# Substitutions in a minibinder against janus-A

The target is the sex-regulated protein janus-A from Drosophila simulans.

Target sequence: MNRFQLLSKGLRLIHKMSEEALAGVPLVHISPEGIFKYVMINVIDGGDASKAVIRGFADCTWHADIFEREEEVFKKLGLRAECPGGGRIEHNPDKKYLKVYGYSQGFGKADHAQTKRILATKYPDYTIEISDEGY

Starting binder sequence: GLTGREELYLAEARKAYNAILKAFEDLQAEHPPGSPEAQQIERYVEEMKENKALFIQILFEEIKRIRGDQ

Backbone model:
Amino acid sequence: MNRFQLLSKGLRLIHKMSEEALAGVPLVHISPEGIFKYVMINVIDGGDASKAVIRGFADCTWHADIFEREEEVFKKLGLRAECPGGGRIEHNPDKKYLKVYGYSQGFGKADHAQTKRILATKYPDYTIEISDEGY
Amino acid sequence: GLTGREELYLAEARKAYNAILKAFEDLQAEHPPGSPEAQQIERYVEEMKENKALFIQILFEEIKRIRGDQ
Repeated sequence: MNRFQLLSKGLRLIHKMSEEALAGVPLVHISPEGIFKYVMINVIDGGDASKAVIRGFADCTWHADIFEREEEVFKKLGLRAECPGGGRIEHNPDKKYLKVYGYSQGFGKADHAQTKRILATKYPDYTIEISDEGY
Repeated sequence: GLTGREELYLAEARKAYNAILKAFEDLQAEHPPGSPEAQQIERYVEEMKENKALFIQILFEEIKRIRGDQ
């Protein structure tokens, strides 16, 4: 196999690996209860296919902390990440209730209707409210 | 574990991995350090090294499909 064929095969394998990694990225990873900041992240593979995911953690003070932590994980998987916006989530598991609201000063307001649709894949029996108000 | 045929496929996969990695490393060395080309090739090299076992597994499955079933 000549050098061009080896490089071409290498690029195809890098692309295949990133496709498999993207497929394994969970749509939702949020704290099990409480009020915490969240971000929407567009996770992009080497072929420019993408997946929108929700991340929110009570132990992160800033929206940027959430994004940077997750971006480092995705980078190690050969994936790229962009943050279209953020907000806040109230998660009350005893009441099967989620509220999605607010915005990120640095990233802007996420599309909370999209966030609700994504959250419903993990919490199909929850009442999920959205608000364009608050912080 | 592995059958004798699968051991041969795995050895072939390791050889292919090493040949591909060397091709990227040689190409990287042809560009000035810090150039956009060198930086992109460096990312490919880093990804292959960090995920060596996965790359070899993908090569192994591809070789097994081509030679073993087809």

All structures and binding effects described here come from computation, not measurement.

## Step 1: Y44M

With Y44M, would the binder be predicted to hold the target more firmly than its parent, the starting design? No, less firmly.

Tyr44, in the binder's second helix, rests against the target's Leu11 and Ile14. Met44 cannot be placed reliably, so its contacts are unknown. A flexible chain may cover this nonpolar patch less well than a broad, rigid ring. Tyr44 stays.

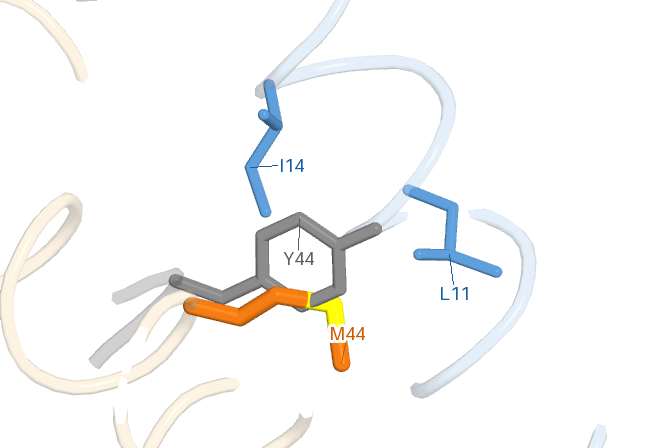
Y44M, with the old side chain in gray, the new one in orange and the target's Leu11 and Ile14 in blue. Dashes in these pictures mark polar contacts in a single prediction; the text counts only contacts that most of the models share.

## Step 2: E47L

True or false: E47L would boost predicted affinity? True, and by a large margin.

Glu47, in the binder's second helix, holds a charge beside the target's nonpolar Met17. Leucine keeps that contact and also reaches the target's Gly78. Elsewhere, binder Asn51 gains a hydrogen bond to the backbone of target Lys76, and binder Ile58 meets target Leu13. Leucine probably suits this spot because it is much easier to remove from water than a carboxylate. This variant becomes the parent.

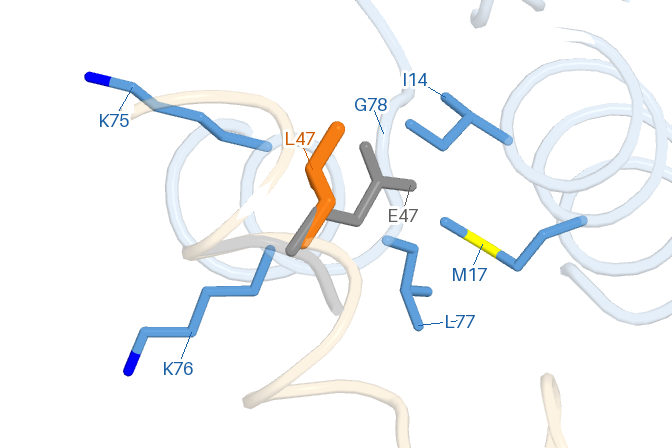
E47L with the target's Ile14, Met17 and Lys75 through Gly78.

## Step 3: A16E+E50D

Does A16E+E50D reduce computed affinity? No, it leaves it about the same.

Ala16, in the binder's first helix, has no steady partner, whereas Glu16 forms a salt bridge with target Lys9. Binder position 50, in the second helix, only grazes target Lys76 with either acid. Binder Ile58 loses its contact with target Leu13. The pair adds a salt bridge without a net benefit, and the parent stands.

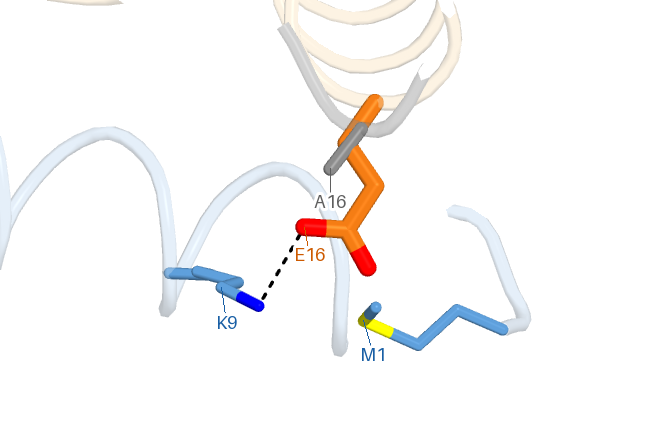
A16E with the target's Met1 and Lys9.

## Step 4: A16E

Is A16E alone predicted to be harmful or helpful? Probably harmful.

Binder Glu16 again bridges to target Lys9 and also lies against it, while binder Ile20 shifts from that lysine to target Gly10. Binder Leu27 and Met48 gain contacts, but binder Phe55 loses target Met17 and binder Ile58 loses target Leu13. The salt bridge may be too little to offset this rearrangement. The parent keeps Ala16.

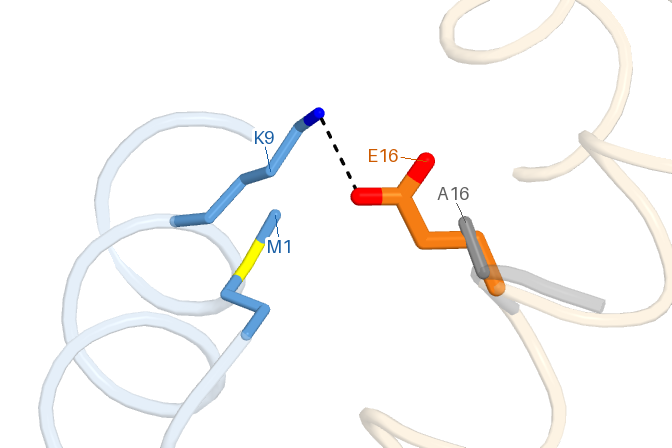
A16E beside the target's Met1 and Lys9.

## Step 5: Q57R

What is the call on Q57R: keep, cut or indifferent? Indifferent; predicted binding is flat.

Gln57, in the binder's third helix, has no lasting target contact. The longer, positive arginine pairs with target Glu20, which binder Leu54 now also touches. However, binder Ile20 and Ile58 lose contacts with target Leu6 and Leu13, respectively, and binder Glu62 loses a salt bridge to target Arg12. Gains and losses may cancel, and the parent is unchanged.

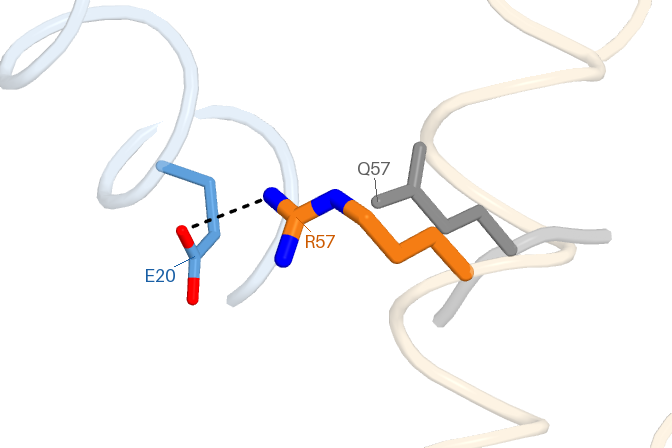
Q57R with the target's Glu20.

## Step 6: E50D+Q57R

Is E50D+Q57R neutral as far as modelled binding goes? Yes, roughly neutral.

Binder Arg57 again makes the salt bridge to target Glu20 that glutamine lacks, and binder Asp50, like the glutamate it replaces, only brushes target Lys76. Binder Ile20 loses target Leu6. Since Q57R alone is also neutral, shortening the acid seems to matter little. Neither substitution is carried forward.

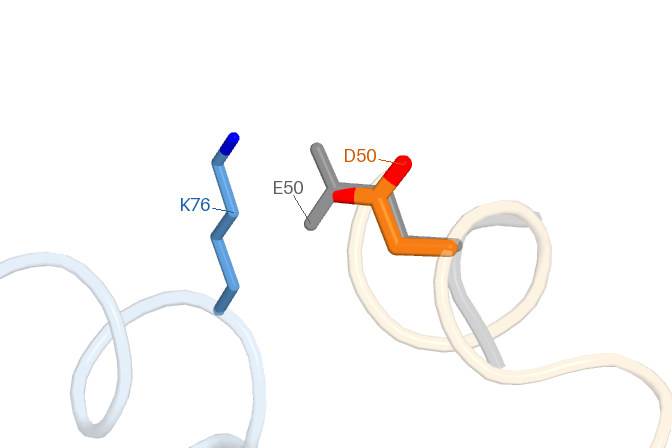
E50D with the target's Lys76.

## Step 7: F24L

Would F24L be expected to give the binder a firmer hold? No, a looser one.

Phe24, in the binder's first helix, spans the target's Leu7, Gly10, Leu11 and Ile14. Leucine reaches only Leu7. Binder Ala19 and Ile20 also lose target Leu6, although binder Leu27 gains target Arg3. Glycine leaves an opening on a helix surface, and the flat ring probably fills it better than leucine can. Phe24 stays.

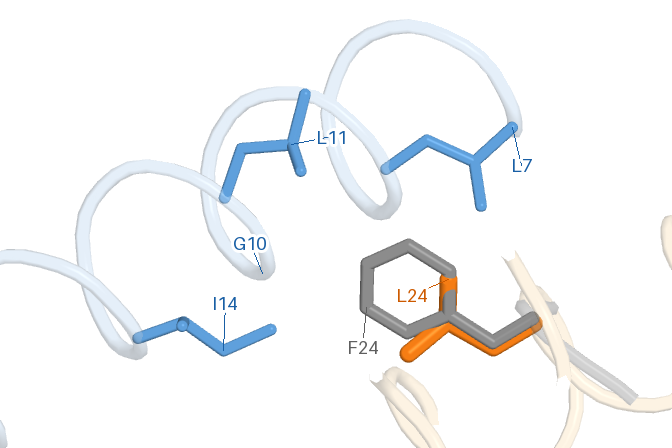
F24L with the target's Leu7, Gly10, Leu11 and Ile14.

## Step 8: E50Y

True or false: E50Y would raise computed affinity? False; it stays about level.

Binder Tyr50 settles against target Lys76, which the glutamate hardly reaches. Binder Leu27 and Leu54 gain contacts, while binder Ile20 and Ile58 lose their hold on target Leu6 and Leu13. Covering a flexible lysine may be worth too little to outweigh those losses. The parent keeps Glu50.

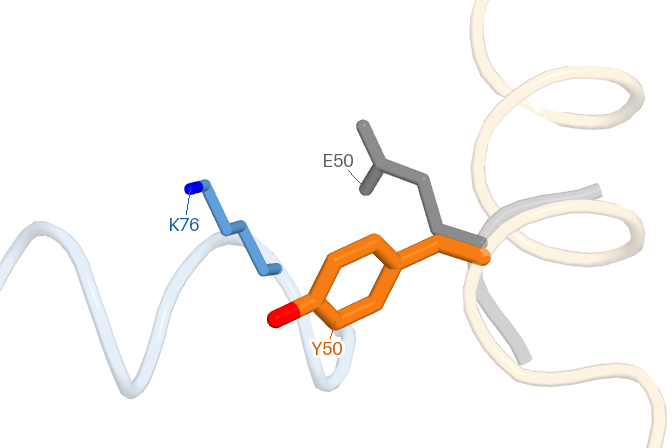
E50Y with the target's Lys76.

## Step 9: R43E+E50Q

Does R43E+E50Q lower predicted affinity? No, it leaves it much as it is.

Arg43, in the binder's second helix, donates a hydrogen bond to the backbone of target Lys75. Glutamate cannot do this and finds no steady partner. Binder position 50 still only skims target Lys76, and binder Ile20 and Glu62 lose target Leu6 and Arg12. The level result suggests that these lost contacts contribute little. The parent stands.

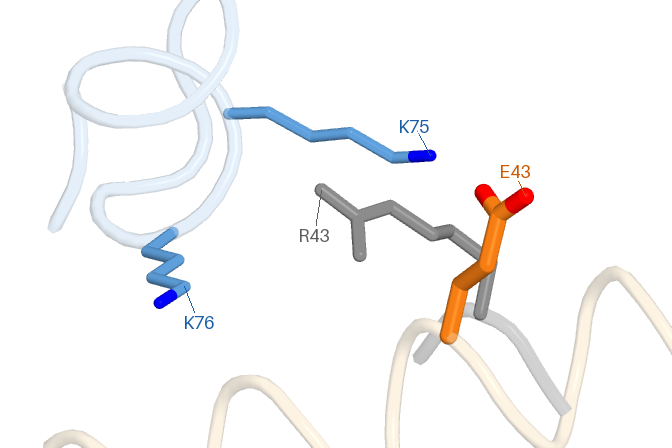
R43E with the target's Lys75 and Lys76.

## Step 10: E30K

Is E30K harmful or helpful to modelled binding? Neither, apparently.

Glu30, in the binder's first helix, forms a salt bridge with target Arg3, and lysine puts a like charge there instead. Binder Ile20 and Ile58 also lose contacts. The contacts alone would suggest a penalty, but water may screen the charges and long side chains can bend apart. The parent keeps Glu30.

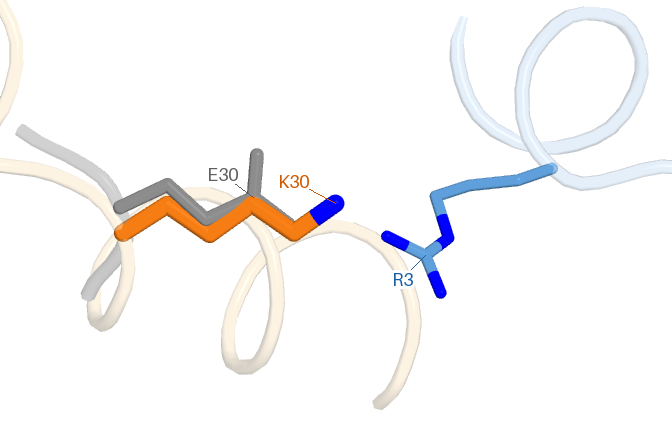
E30K with the target's Arg3.

## Step 11: L54V

What is the call on L54V: keep, cut or indifferent? Keep; predicted binding improves.

Leu54, in the binder's third helix, lies against target Met17, which the shorter valine scarcely reaches. Binder Glu62 also loses its salt bridge to target Arg12. These contacts do not explain the gain, though a smaller side chain might ease crowding near the methionine. The new parent carries E47L+L54V.

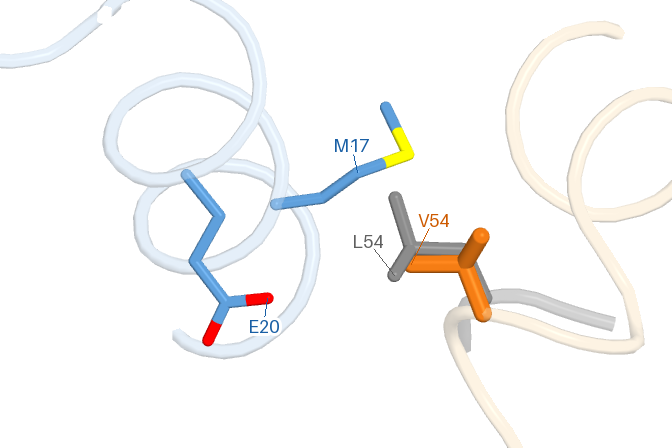
L54V with the target's Met17 and Glu20.

## Step 12: F55Y

Is F55Y neutral for computed binding? No, it is probably detrimental.

At position 55 in the binder's third helix, either ring contacts the target's Leu13, Ile14 and Met17. Binder Val54 gains contact with that methionine, while binder Arg43 loses its hydrogen bond to target Lys75. The hydroxyl may add unwelcome bulk and polarity against a nonpolar surface. The parent is unchanged.

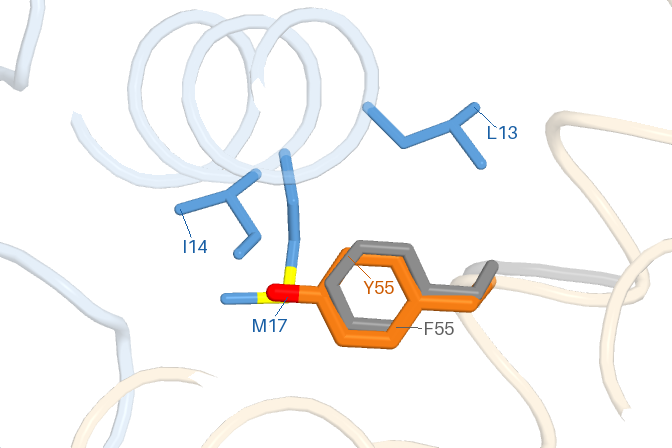
F55Y with the target's Leu13, Ile14 and Met17.

## Step 13: A16E+Q57R

With A16E+Q57R, would the binder be predicted to hold on more firmly? Yes, more firmly.

Neither original residue has a steady target contact. Binder Glu16 now lies against target Met1 and Lys9 and forms a salt bridge with the lysine, while binder Arg57 pairs with target Glu20. This time no contacts are lost elsewhere. Neither substitution helps alone in the earlier parent with Leu54, so the gain could reflect their combination, the presence of Val54, or both. The pair joins the parent.

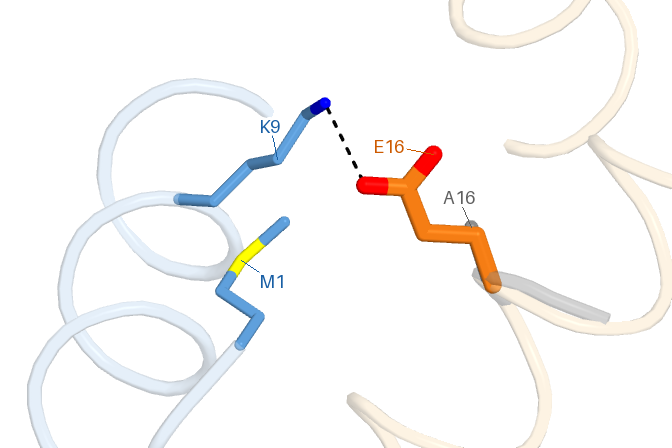
A16E near the target's Met1 and Lys9.

## Step 14: F55A

True or false: F55A would boost expected affinity? True, it goes up.

Binder Ala55 retains the ring's contacts with target Leu13 and Met17 but gives up target Ile14. Binder Phe24 also leaves that isoleucine, while binder Leu47 gains it, and binder Ile20 shifts from target Leu6 to Gly10. Together with the tyrosine result, this suggests that a ring crowds the site and that alanine lets the helices fit together better. This variant becomes the parent.

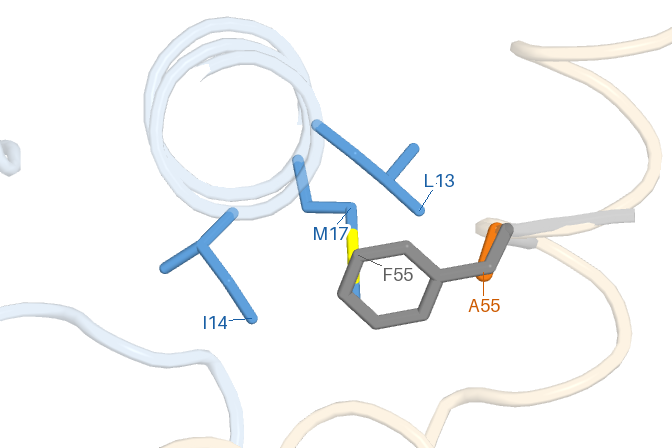
F55A with the target's Leu13, Ile14 and Met17.

## Step 15: Y44W+L47N

Does Y44W+L47N reduce predicted affinity? Yes, it does.

Binder Trp44 keeps the tyrosine's contacts with target Leu11 and Ile14. Binder Leu47 sits against target Ile14 and Gly78, whereas asparagine only grazes these and their neighbors. Binder Phe24 and Met48 gain contacts, but binder Arg43 loses its backbone hydrogen bond and binder Asn51 loses target Met17. A penalty for polarity at position 47 would agree with step 2, although the larger tryptophan could also be responsible. Neither is kept.

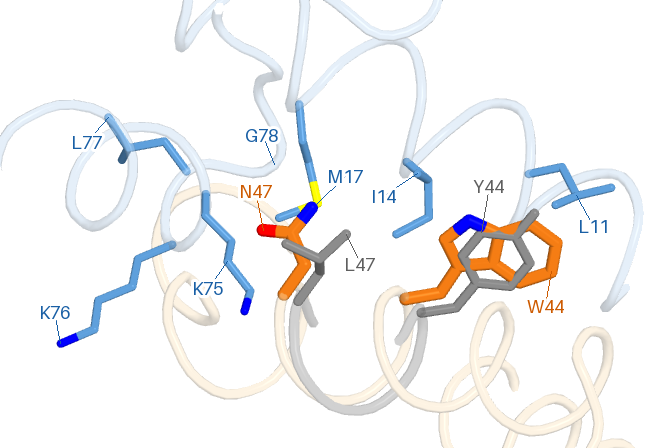
Y44W+L47N with the target's Leu11, Ile14, Met17 and Lys75 through Gly78.

## What the target wants from a binder

The best design overall comes from step 14 and carries A16E+E47L+L54V+F55A+Q57R. It is predicted to bind far better than the start, with a confidently modelled interface.

Final binder sequence: GLTGREELYLAEARKEYNAILKAFEDLQAEHPPGSPEAQQIERYVELMKENKAVAIRILFEEIKRIRGDQ

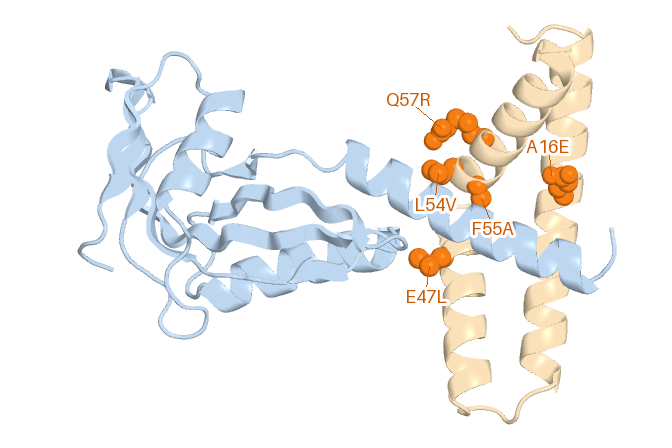
The final complex, with the target in pale blue, the binder in pale orange and the side chains that differ from the start as orange spheres.

The predictions favor a nonpolar face along the target helix from Leu6 to Met17. The binder's Ala19, Ile20, Ala23, Phe24 and Leu27 cover one end, and its Tyr44, Leu47, Ala55, Ile58 and Leu59 cover the rest. Aromatic rings are favored at binder positions 24 and 44, leucine at 47, and smaller nonpolar side chains at 54 and 55.

Around this core, binder Glu16 and Arg57 complement target Lys9 and Glu20, though their predicted benefit appears only together and alongside Val54. Binder positions 30, 43 and 50 tolerate the replacements tried.

The predictions argue against trading the binder's rings at 24 and 44 for smaller chains, placing a charge or perhaps any polar group at 47, and crowding positions 54 and 55. They also give no reason to assume that an extra contact or salt bridge will help on its own.